Mutating an antibody Fv against a mouse CUB domain

The target is a CUB domain of mouse suppressor of tumorigenicity 14 protein homolog.

Target sequence: CGGFLSDTQGTFSSPYYPGHYPPNINCTWNIKVPNNRNVKVRFKLFYLVDPNVPVGSCTKDYVEINGEKYCGERSQFVVSSNSSKITVHFHSDHSYTDTGFLAEY

Starting Fv, numbered sequentially along each chain: VH: QVQLVQSGAELKKPGSSVKVSCKASGYFIAERTLNWVKQAPGQGLEWIGRIKASLGDIHYNQDFKDKATLTVDKSTNTAYMELSSLRSEDTAVYYCARWFDYSFYDWGQGTLVTVSS VL: DIQMTQSPSTLSASVGDRVTITCKASENIKKYLSWYQQKPGKAPKLLIYGASTLKTGVPSRFSGSGSGTDFTLTISSLQPDDFATYYCGQMYSRPRTFGQGTKVEVK

The predicted pose of the binder on its target:
Amino acid sequence: CGGFLSDTQGTFSSPYYPGHYPPNINCTWNIKVPNNRNVKVRFKLFYLVDPNVPVGSCTKDYVEINGEKYCGERSQFVVSSNSSKITVHFHSDHSYTDTGFLAEY
Amino acid sequence: QVQLVQSGAELKKPGSSVKVSCKASGYFIAERTLNWVKQAPGQGLEWIGRIKASLGDIHYNQDFKDKATLTVDKSTNTAYMELSSLRSEDTAVYYCARWFDYSFYDWGQGTLVTVSS
Amino acid sequence: DIQMTQSPSTLSASVGDRVTITCKASENIKKYLSWYQQKPGKAPKLLIYGASTLKTGVPSRFSGSGSGTDFTLTISSLQPDDFATYYCGQMYSRPRTFGQGTKVEVK
């Protein structure tokens, strides 16, 4: 899972999407668009386990971009970069899993 | 489009039980977190608990742990809340609500349960 | 449990008025505050989540602000459809808890 994504736009997802992602996985996507552009990642569908201890701590399963962690059952959102590159990290712990995510850049 | 349709009003005697249904359309109810909320006549809102059936994740407000039982039937896409040992203070409208964006995003229309001798 | 205190309990207003309702949490709930509207005989309806984000389809005259412990719901120009009871609810910790409600009624 993961890889280099060098097209001007495209999609990527958690493993087995729309099935449940596996436990104990770490995936990394390195996205590079043309140098004169800033890259955006839009999470079209996003369902990760959130322990709610406290809400938003994302201590189990998460997507991490620029040091920020995202988890939970969320409506569509966008993460923007100041550059033509962005790295998306996805982590799941040993426990329960969910549908995961579908993203486009 | 998400919709939650609840079962009709119930008139019950003290000591009996009731099972309120909440049928979902537009999504698979077992795959998402569903909450239940009580509103006694003329009163505010009180959280009962939540269920995410795909994970076996059920959590109750302490005040309801001996009163309510939450279940889901995947085959009919329907959630249930059973209230046991009914008393007059259990008279209320009961709502199911879908958890989304850290909120009670979509609500059922409510089910009035009246407990009277 | 986190206690939520709304004020005022009842508010009399006219169409066109700017209406402000406040909600105070007994503990820091960050931005995890939602506002709900309820009309008699109807289910609550989500207006705002995350303290300030409007649910799709909610009129732009509704706005929310605040973080931490102090939150505000504002209706910039009250419409006939806005006479209702409004509840805040904290979605930060379990159990989820709600304010006692603010009834907005015709002056």
């Amino acid at each position: 899972c993961g890889g280099f994504l060098s097209d001007t736009q495209g999609t990527f997802s958690s493993p087995y999407y729309p099935g449940h992602y596996p436990p104990n996985i770490n995936c990394t996507w390195n996205i590079k668009v043309p140098n004169n552009r800033n890259v955006k990642v839009r999470f079209k569908l996003f369902y990760l386990v959130d322990p709610n201890v406290p809400v938003g701590s994302c201590t189990k399963d998460y997507v991490e971009i620029n040091g920020e962690k995202y988890c939970g059952e969320r409506s569509q959102f966008v993460v923007s970069s100041n550059s033509s590159k962005i790295t998306v990290h996805f982590h799941s712990d040993h426990s329960y899993t969910d549908t995961g995510f579908l993203a486009e850049y | 489009q998400v919709q939650l349709v609840q079962s009709g009003a119930e008139l019950k005697k003290p000591g009996s039980s009731v099972k309120v249904s909440c049928k979902a359309s537009g999504y698979f109810i077992a795959e998402r977190t569903l909450n239940w909320v009580k509103q006694a006549p003329g009163q505010g809102l009180e959280w009962i608990g939540r269920i995410k059936a795909s994970l076996g994740d059920i959590h109750y407000n302490q005040d309801f742990k001996d009163k309510a039982t939450l279940t889901v039937d995947k085959s009919t896409n329907t959630a249930y809340m059973e209230l046991s040992s009914l008393r007059s203070e259990d008279t209320a409208v009961y709502y199911c609500a879908r958890w989304f964006d850290y909120s009670f995003y979509d609500w059922g229309q409510g089910t009035l349960v009246t407990v009277s001798s | 449990d986190i206690q939520m205190t709304q004020s005022p309990s009842t508010l009399s207003a006219s169409v066109g008025d700017r209406v402000t309702i406040t909600c105070k949490a007994s503990e820091n709930i960050k931005k995890y505050l939602s506002w709900y509207q309820q009309k008699p005989g109807k289910a609550p309806k989500l207006l705002i989540y995350g303290a300030s984000t409007l649910k799709t389809g909610v009129p732009s005259r509704f706005s929310g602000s605040g973080s931490g412990t102090d939150f505000t719901l504002t209706i910039s120009s009250l419409q006939p459809d806005d006479f209702a009871t409004y509840y805040c609810g904290q979605m930060y910790s379990r159990p989820r808890t709600f304010g006692q409600g603010t009834k907005v009624e015709v002056k």

All structures and binding effects described here are computed, and none is measured.

The first mutant is L:Tyr32His (L: marks the light chain, H: the heavy chain, and target residues have no prefix). It is predicted to be harmless, about level with the starting design, which serves as the reference until something beats it. In CDR-L1, the tyrosine rests against target Val55, and histidine does the same with a smaller, more polar ring. A hydrogen bond from H:Thr33 to Glu73 drops out elsewhere, at no evident net cost. The mutation is not kept.

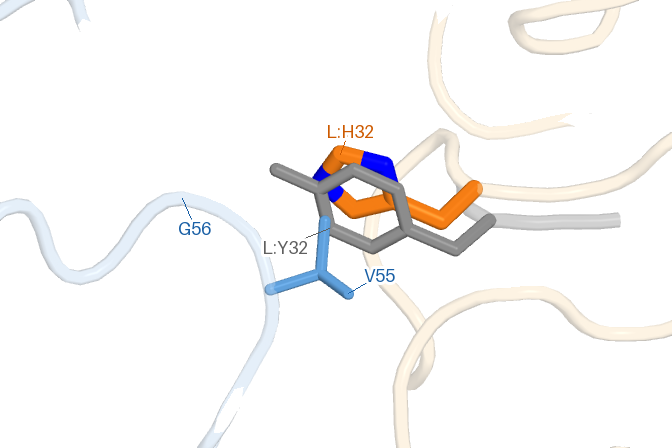
L:Tyr32His beside target Val55 and Gly56, with the old side chain in gray, the new one in orange and target residues in blue. Only one of the repeated predictions is pictured each time, with dashes for its possible hydrogen bonds; a bond that most other predictions lack is treated as absent in the text.

L:Tyr32Phe also comes out level in the prediction, so the reference is unchanged. Phenylalanine retains the contact with Val55 and lies against Gly56 as well. Since tyrosine, histidine and phenylalanine fare alike, a flat ring against the valine seems to be enough here, and the tyrosine hydroxyl looks dispensable.

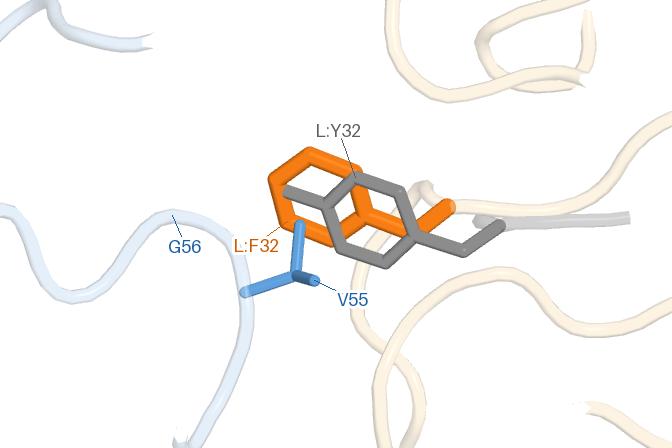
L:Tyr32Phe with target Val55 and Gly56.

H:Phe28Pro comes out ahead in the prediction and becomes the reference. Neither residue makes a consistent contact with the target from this CDR-H1 position, so the contacts do not explain the gain. Proline restricts the backbone and might steady the loop that carries H:Glu31, H:Arg32 and H:Thr33 to the target, but that is only a guess.

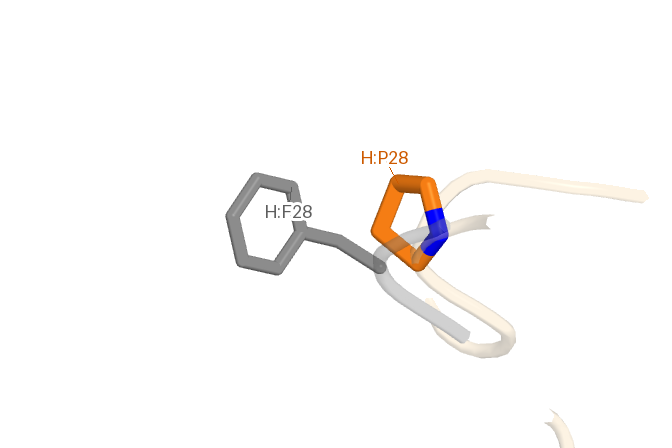
H:Phe28Pro, with no target residue near enough to be drawn.

For H:Phe100Asp/L:Arg96Phe, the predicted effect is negative, and the pair is dropped. H:Phe100 in CDR-H3 lies against Tyr47, Glu73, Arg74 and Ser75. Aspartate still touches Arg74 and hydrogen bonds to the backbone of Arg74 and Ser75, but gives up the rest of that packing. In CDR-L3, L:Arg96 only grazes Asn52 and Val55, and its replacement only grazes Val55. The Fv also shifts on the target, and L:Tyr32 comes away from Val55. Trading a broad nonpolar surface for a small charged group is a plausible cause, though the two mutations cannot be separated.

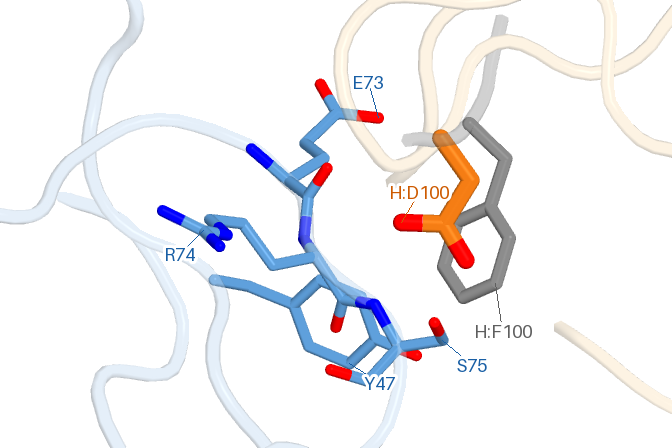
H:Phe100Asp among target Tyr47, Glu73, Arg74 and Ser75.

L:Arg94Leu makes essentially no difference to the prediction. The CDR-L3 arginine brushes Pro51, Asn52 and Val53, whereas leucine settles against Val53, a natural partner for an aliphatic side chain. Meanwhile the hydrogen bond between H:Thr33 and Glu73 is lost. These changes may offset each other, or both may be minor. The reference keeps its arginine.

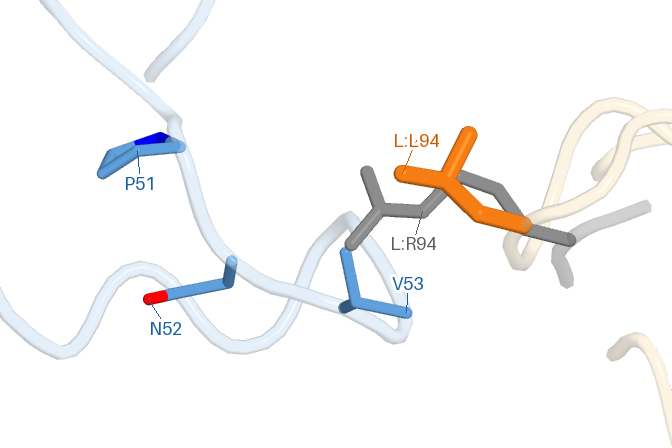
L:Arg94Leu next to target Pro51, Asn52 and Val53.

H:Leu55Tyr is predicted to be harmless but no improvement, and it is not carried forward. Leucine at this CDR-H2 position sits against target Tyr96. The larger tyrosine holds that contact and extends to Val49. There appears to be room for a ring here, but touching more of the target does not automatically improve a design.

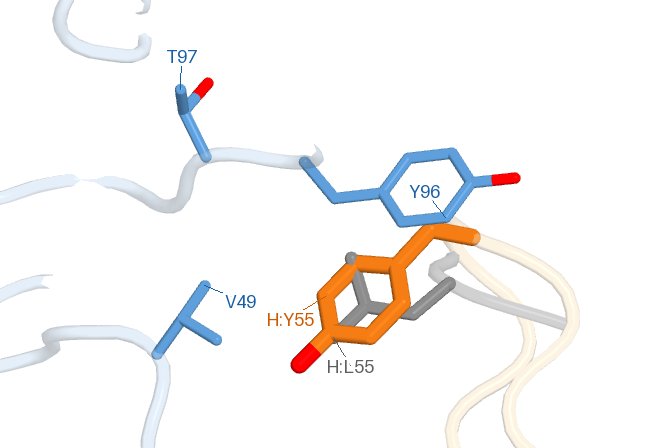
H:Leu55Tyr with target Val49, Tyr96 and Thr97.

H:Asp101Gly comes out far behind in the prediction and is discarded. This CDR-H3 aspartate is closely fitted to a target loop: its backbone hydrogen bonds to the backbone of Glu73, it nestles against Arg74 and Ser75, and it hydrogen bonds to both the backbone and the side chain of Ser75. With glycine, the Fv cannot be placed reliably on the target, so there are no new contacts to describe. Glycine removes the carboxylate and loosens the backbone, and either could undo this arrangement.

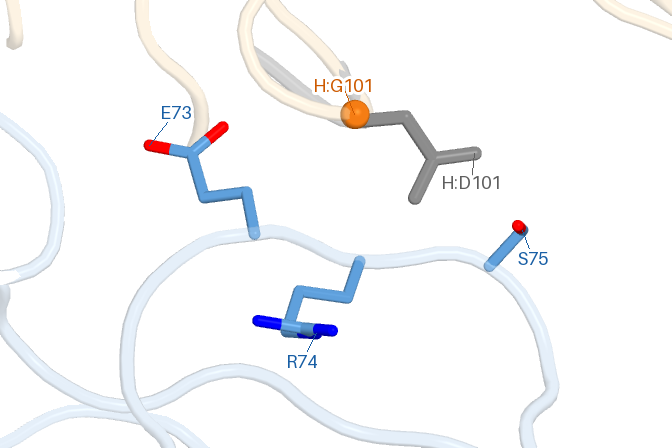
H:Asp101Gly laid onto the reference pose, with target Glu73, Arg74 and Ser75.

H:Glu31Phe/H:Lys52Arg is predicted to be harmful, and the reference stands. H:Glu31 in CDR-H1 hydrogen bonds to His20, although it sits near the like charge of Asp98. Phenylalanine removes that possible repulsion, but loses the hydrogen bond and finds no lasting contact of its own. In CDR-H2, arginine preserves the salt bridges that H:Lys52 makes with Glu73 and Asp98. The missing His20 bond is the visible loss, yet the bulkier arginine could also fit less well, and neither mutation is tested alone.

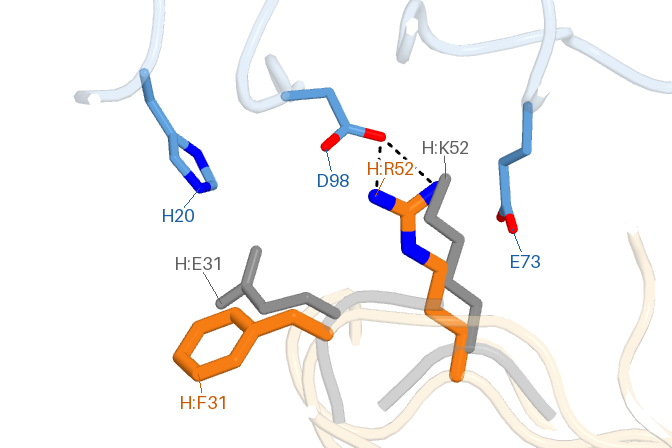
H:Glu31Phe/H:Lys52Arg with target His20, Glu73 and Asp98.

H:Arg32Ser/L:Tyr32Phe falls behind the reference in the prediction and is not kept. H:Arg32 in CDR-H1 leans on Tyr47 and forms a salt bridge with Asp98, while the short, neutral serine holds on to nothing. The binding pose moves, and L:Phe32 has no stable contact either. Because L:Tyr32Phe alone is neutral in the starting design, the likelier culprit is the loss of the arginine, which supplies both reach and positive charge.

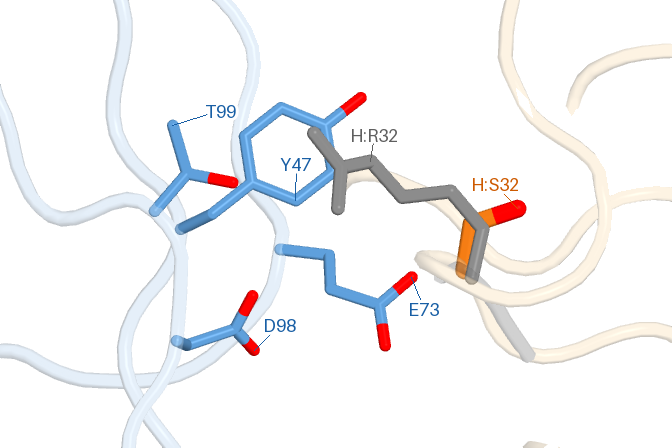
H:Arg32Ser with target Tyr47, Glu73, Asp98 and Thr99.

The predicted effect of H:Asp101His is strongly negative, so the aspartate stays. No trustworthy pose emerges to replace the one in which it grips Glu73, Arg74 and Ser75. Histidine can form hydrogen bonds and lacks glycine's unusual flexibility, so a loose backbone cannot account for both results. More likely the site needs the compact shape or negative charge of aspartate.

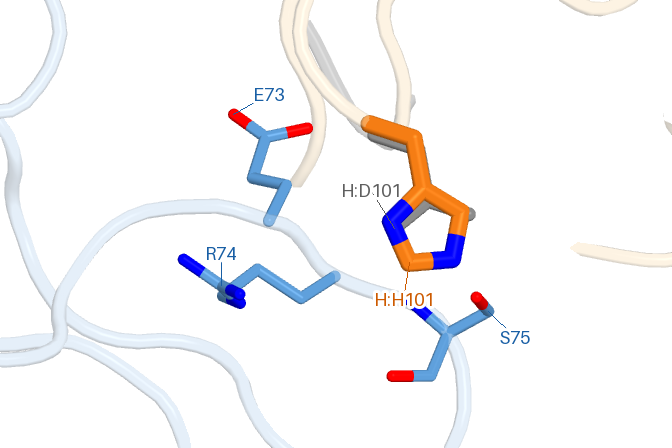
H:Asp101His superimposed on the reference pose, beside target Glu73, Arg74 and Ser75.

H:Trp99Arg comes out behind in the prediction and is set aside. The CDR-H3 tryptophan only skims Asn52, Val55 and Glu73, whereas arginine makes a salt bridge with Asp50. Elsewhere, L:Tyr49 gains a hydrogen bond to Ser75 and H:Thr33 loses its bond to Glu73. That looks like a fair trade, so the contacts do not readily explain the result. Perhaps the indole supports the shape of CDR-H3, or partly burying a charge costs more than the salt bridge returns.

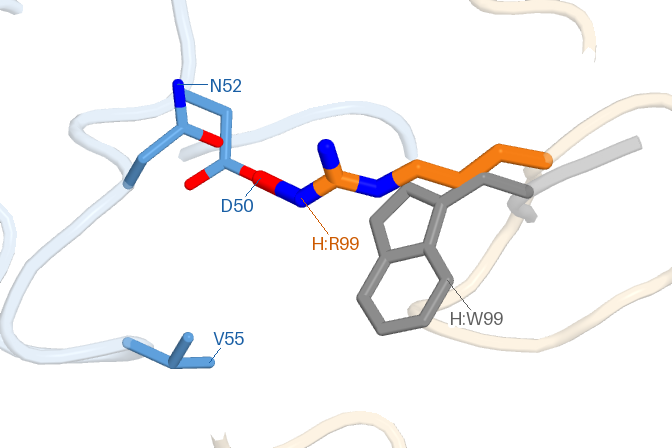
H:Trp99Arg near target Asp50, Asn52 and Val55.

H:Asp101Leu is predicted to be very harmful and is rejected. Leucine branches much as aspartate does, but its side chain cannot hydrogen bond to Ser75, and again the complex has no dependable pose. With a tiny, an aromatic and an aliphatic replacement all faring so poorly, the simplest inference is that the carboxylate itself matters.

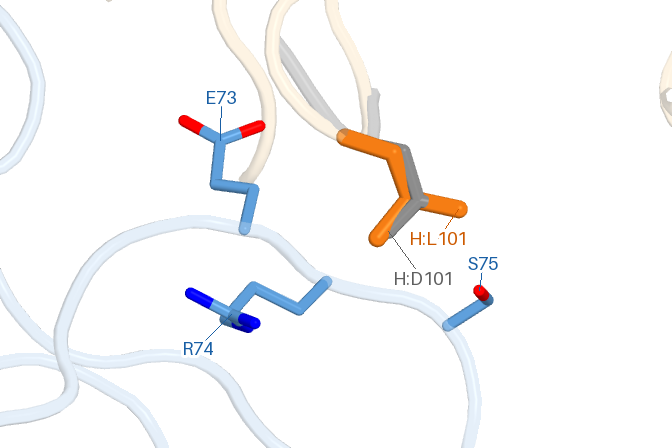
H:Asp101Leu overlaid on the reference pose, with target Glu73, Arg74 and Ser75.

For L:Ser93Asn/L:Arg96Trp, the predicted effect is positive, and both mutations join H:Phe28Pro in the reference. In CDR-L3, L:Ser93 has no regular partner on the target, and L:Arg96 makes only glancing contact with Asn52 and Val55. After the change, asparagine rests on Val53 and tryptophan covers Val53 and Val55. Other residues engage too: L:Arg94 packs against Val53, H:Arg50 hydrogen bonds to the backbone of Pro51, and the framework residue L:Tyr49 hydrogen bonds to Ser75.

A broad indole plausibly suits these valines better than a charged arginine does, but the credit belongs to the pair. Phenylalanine at L:96 hardly reaches Val55 in the earlier double mutant, so one cannot assume that any aromatic would do.

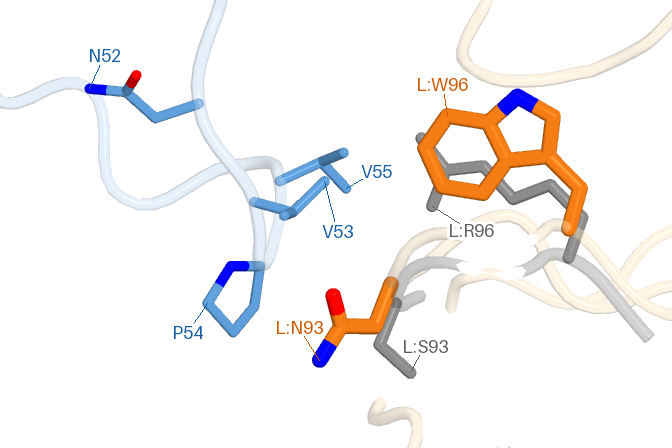
L:Ser93Asn/L:Arg96Trp along target Asn52, Val53, Pro54 and Val55.

H:Lys52Phe lands far behind the new reference in the prediction and goes no further. The lysine bridges the carboxylates of Glu73 and Asp98, and with phenylalanine no convincing placement of the Fv is found. A nonpolar ring would leave those acidic groups without the lysine's countercharge. Arginine, which keeps both salt bridges, appears in a mutant with a milder setback, consistent with a need for positive charge here.

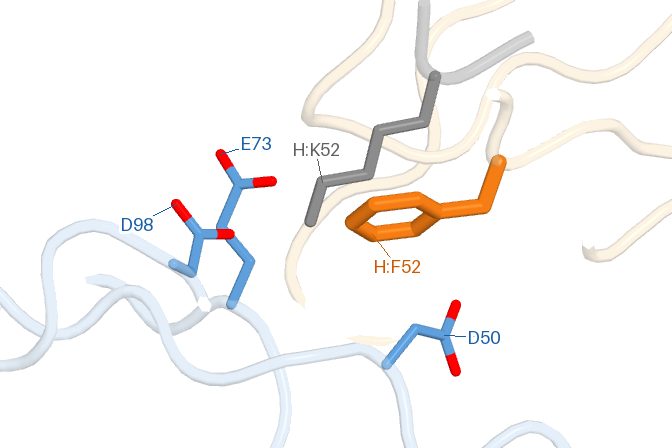
H:Lys52Phe with target Asp50, Glu73 and Asp98.

H:Phe100Leu is predicted to be helpful and is taken into the reference. Leucine gives up the phenylalanine's contact with Tyr47 but stays against Glu73, Arg74 and Ser75. Nearby, H:Arg32 gains a hydrogen bond to Thr99, and H:Trp99 now presses against Glu73. A smaller nonpolar side chain may let the neighboring residues seat more closely. Aspartate is smaller too, yet its double mutant falls behind, which suggests, without proving, that nonpolar character also counts.

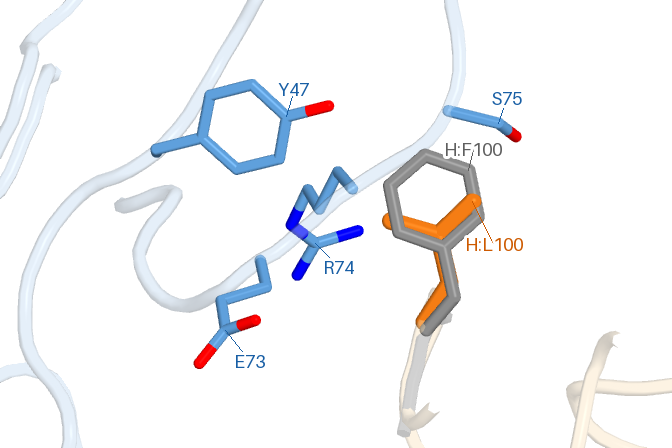
H:Phe100Leu among target Tyr47, Glu73, Arg74 and Ser75.

H:Arg32Gly/H:Leu55Ile has a large negative predicted effect, and neither mutation is kept. Glycine forfeits the arginine's packing against Tyr47, its salt bridge with Asp98 and its hydrogen bond to Thr99, leaving only a faint touch on Glu73. Isoleucine maintains the leucine's contact with Tyr96. The losses spread further: H:Glu31 no longer hydrogen bonds to His20, nor H:Tyr102 to Asp50, and H:Trp99 loses its packing against Glu73. Together with the serine mutant, this points to H:Arg32 as the main cause, although a contribution from isoleucine cannot be excluded.

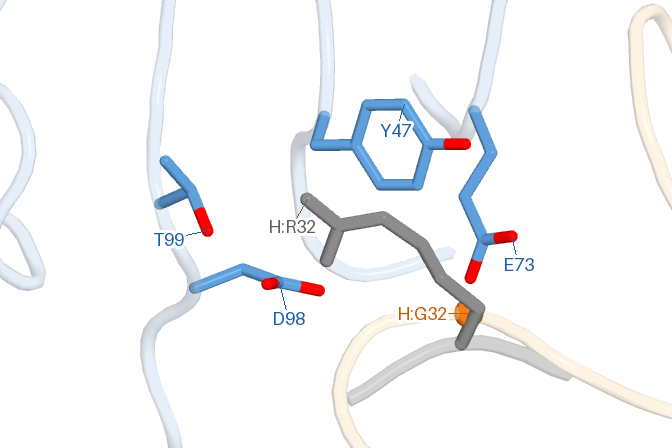
H:Arg32Gly with target Tyr47, Glu73, Asp98 and Thr99.

The best design overall is H:Phe28Pro/H:Phe100Leu/L:Ser93Asn/L:Arg96Trp. It comes out far ahead of the starting Fv in the prediction, and its interface is modelled with confidence.

Final sequence: VH: QVQLVQSGAELKKPGSSVKVSCKASGYPIAERTLNWVKQAPGQGLEWIGRIKASLGDIHYNQDFKDKATLTVDKSTNTAYMELSSLRSEDTAVYYCARWLDYSFYDWGQGTLVTVSS VL: DIQMTQSPSTLSASVGDRVTITCKASENIKKYLSWYQQKPGKAPKLLIYGASTLKTGVPSRFSGSGSGTDFTLTISSLQPDDFATYYCGQMYNRPWTFGQGTKVEVK

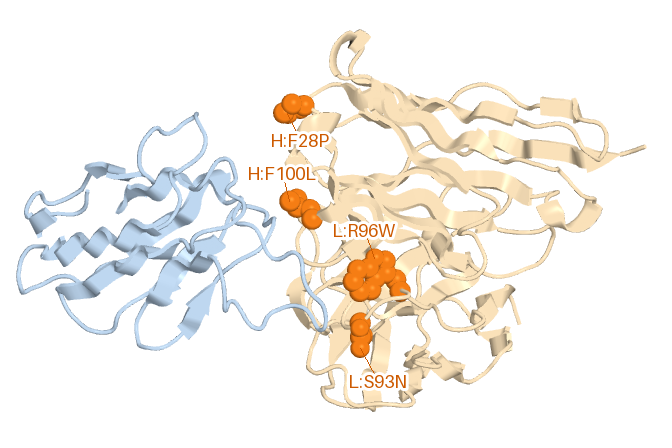
The whole final complex, with the target in pale blue, the Fv in pale orange and side chains that differ from the start as orange spheres.

What the predictions favor against this target is, first, a well-matched polar core. Aspartate belongs at H:101, against the loop from Glu73 to Ser75. A positive side chain at H:52, lysine in the best design, pairs with Glu73 and Asp98, and arginine at H:32 spans Tyr47, Asp98 and Thr99. Around them, the modelled interface includes hydrogen bonds from H:Glu31 to His20, from H:Thr33 to Glu73, and from H:Tyr102 to Asp50 and the Cys71 backbone, though H:Thr33 and H:Tyr102 are never varied.

Beside that core, the predictions favor nonpolar side chains of suitable size: leucine over phenylalanine at H:100, and tryptophan over arginine at H:99. On the light chain they favor tryptophan at L:96 together with asparagine at L:93, covering the Val53 and Val55 patch. Proline at H:28 is preferred despite having no steady target contact. There is some freedom at the edges, where L:32 accepts several rings, H:55 leucine or tyrosine, and L:94 arginine or leucine.

The changes to avoid, as far as predicted binding goes, are replacing H:Asp101, removing the charge at H:52 and shortening H:Arg32. Aspartate at H:100 and phenylalanine at H:31 are also suspect, though these, like the H:Arg32 mutations, are seen only in double mutants. An added contact, even a salt bridge, is not enough by itself to expect tighter binding.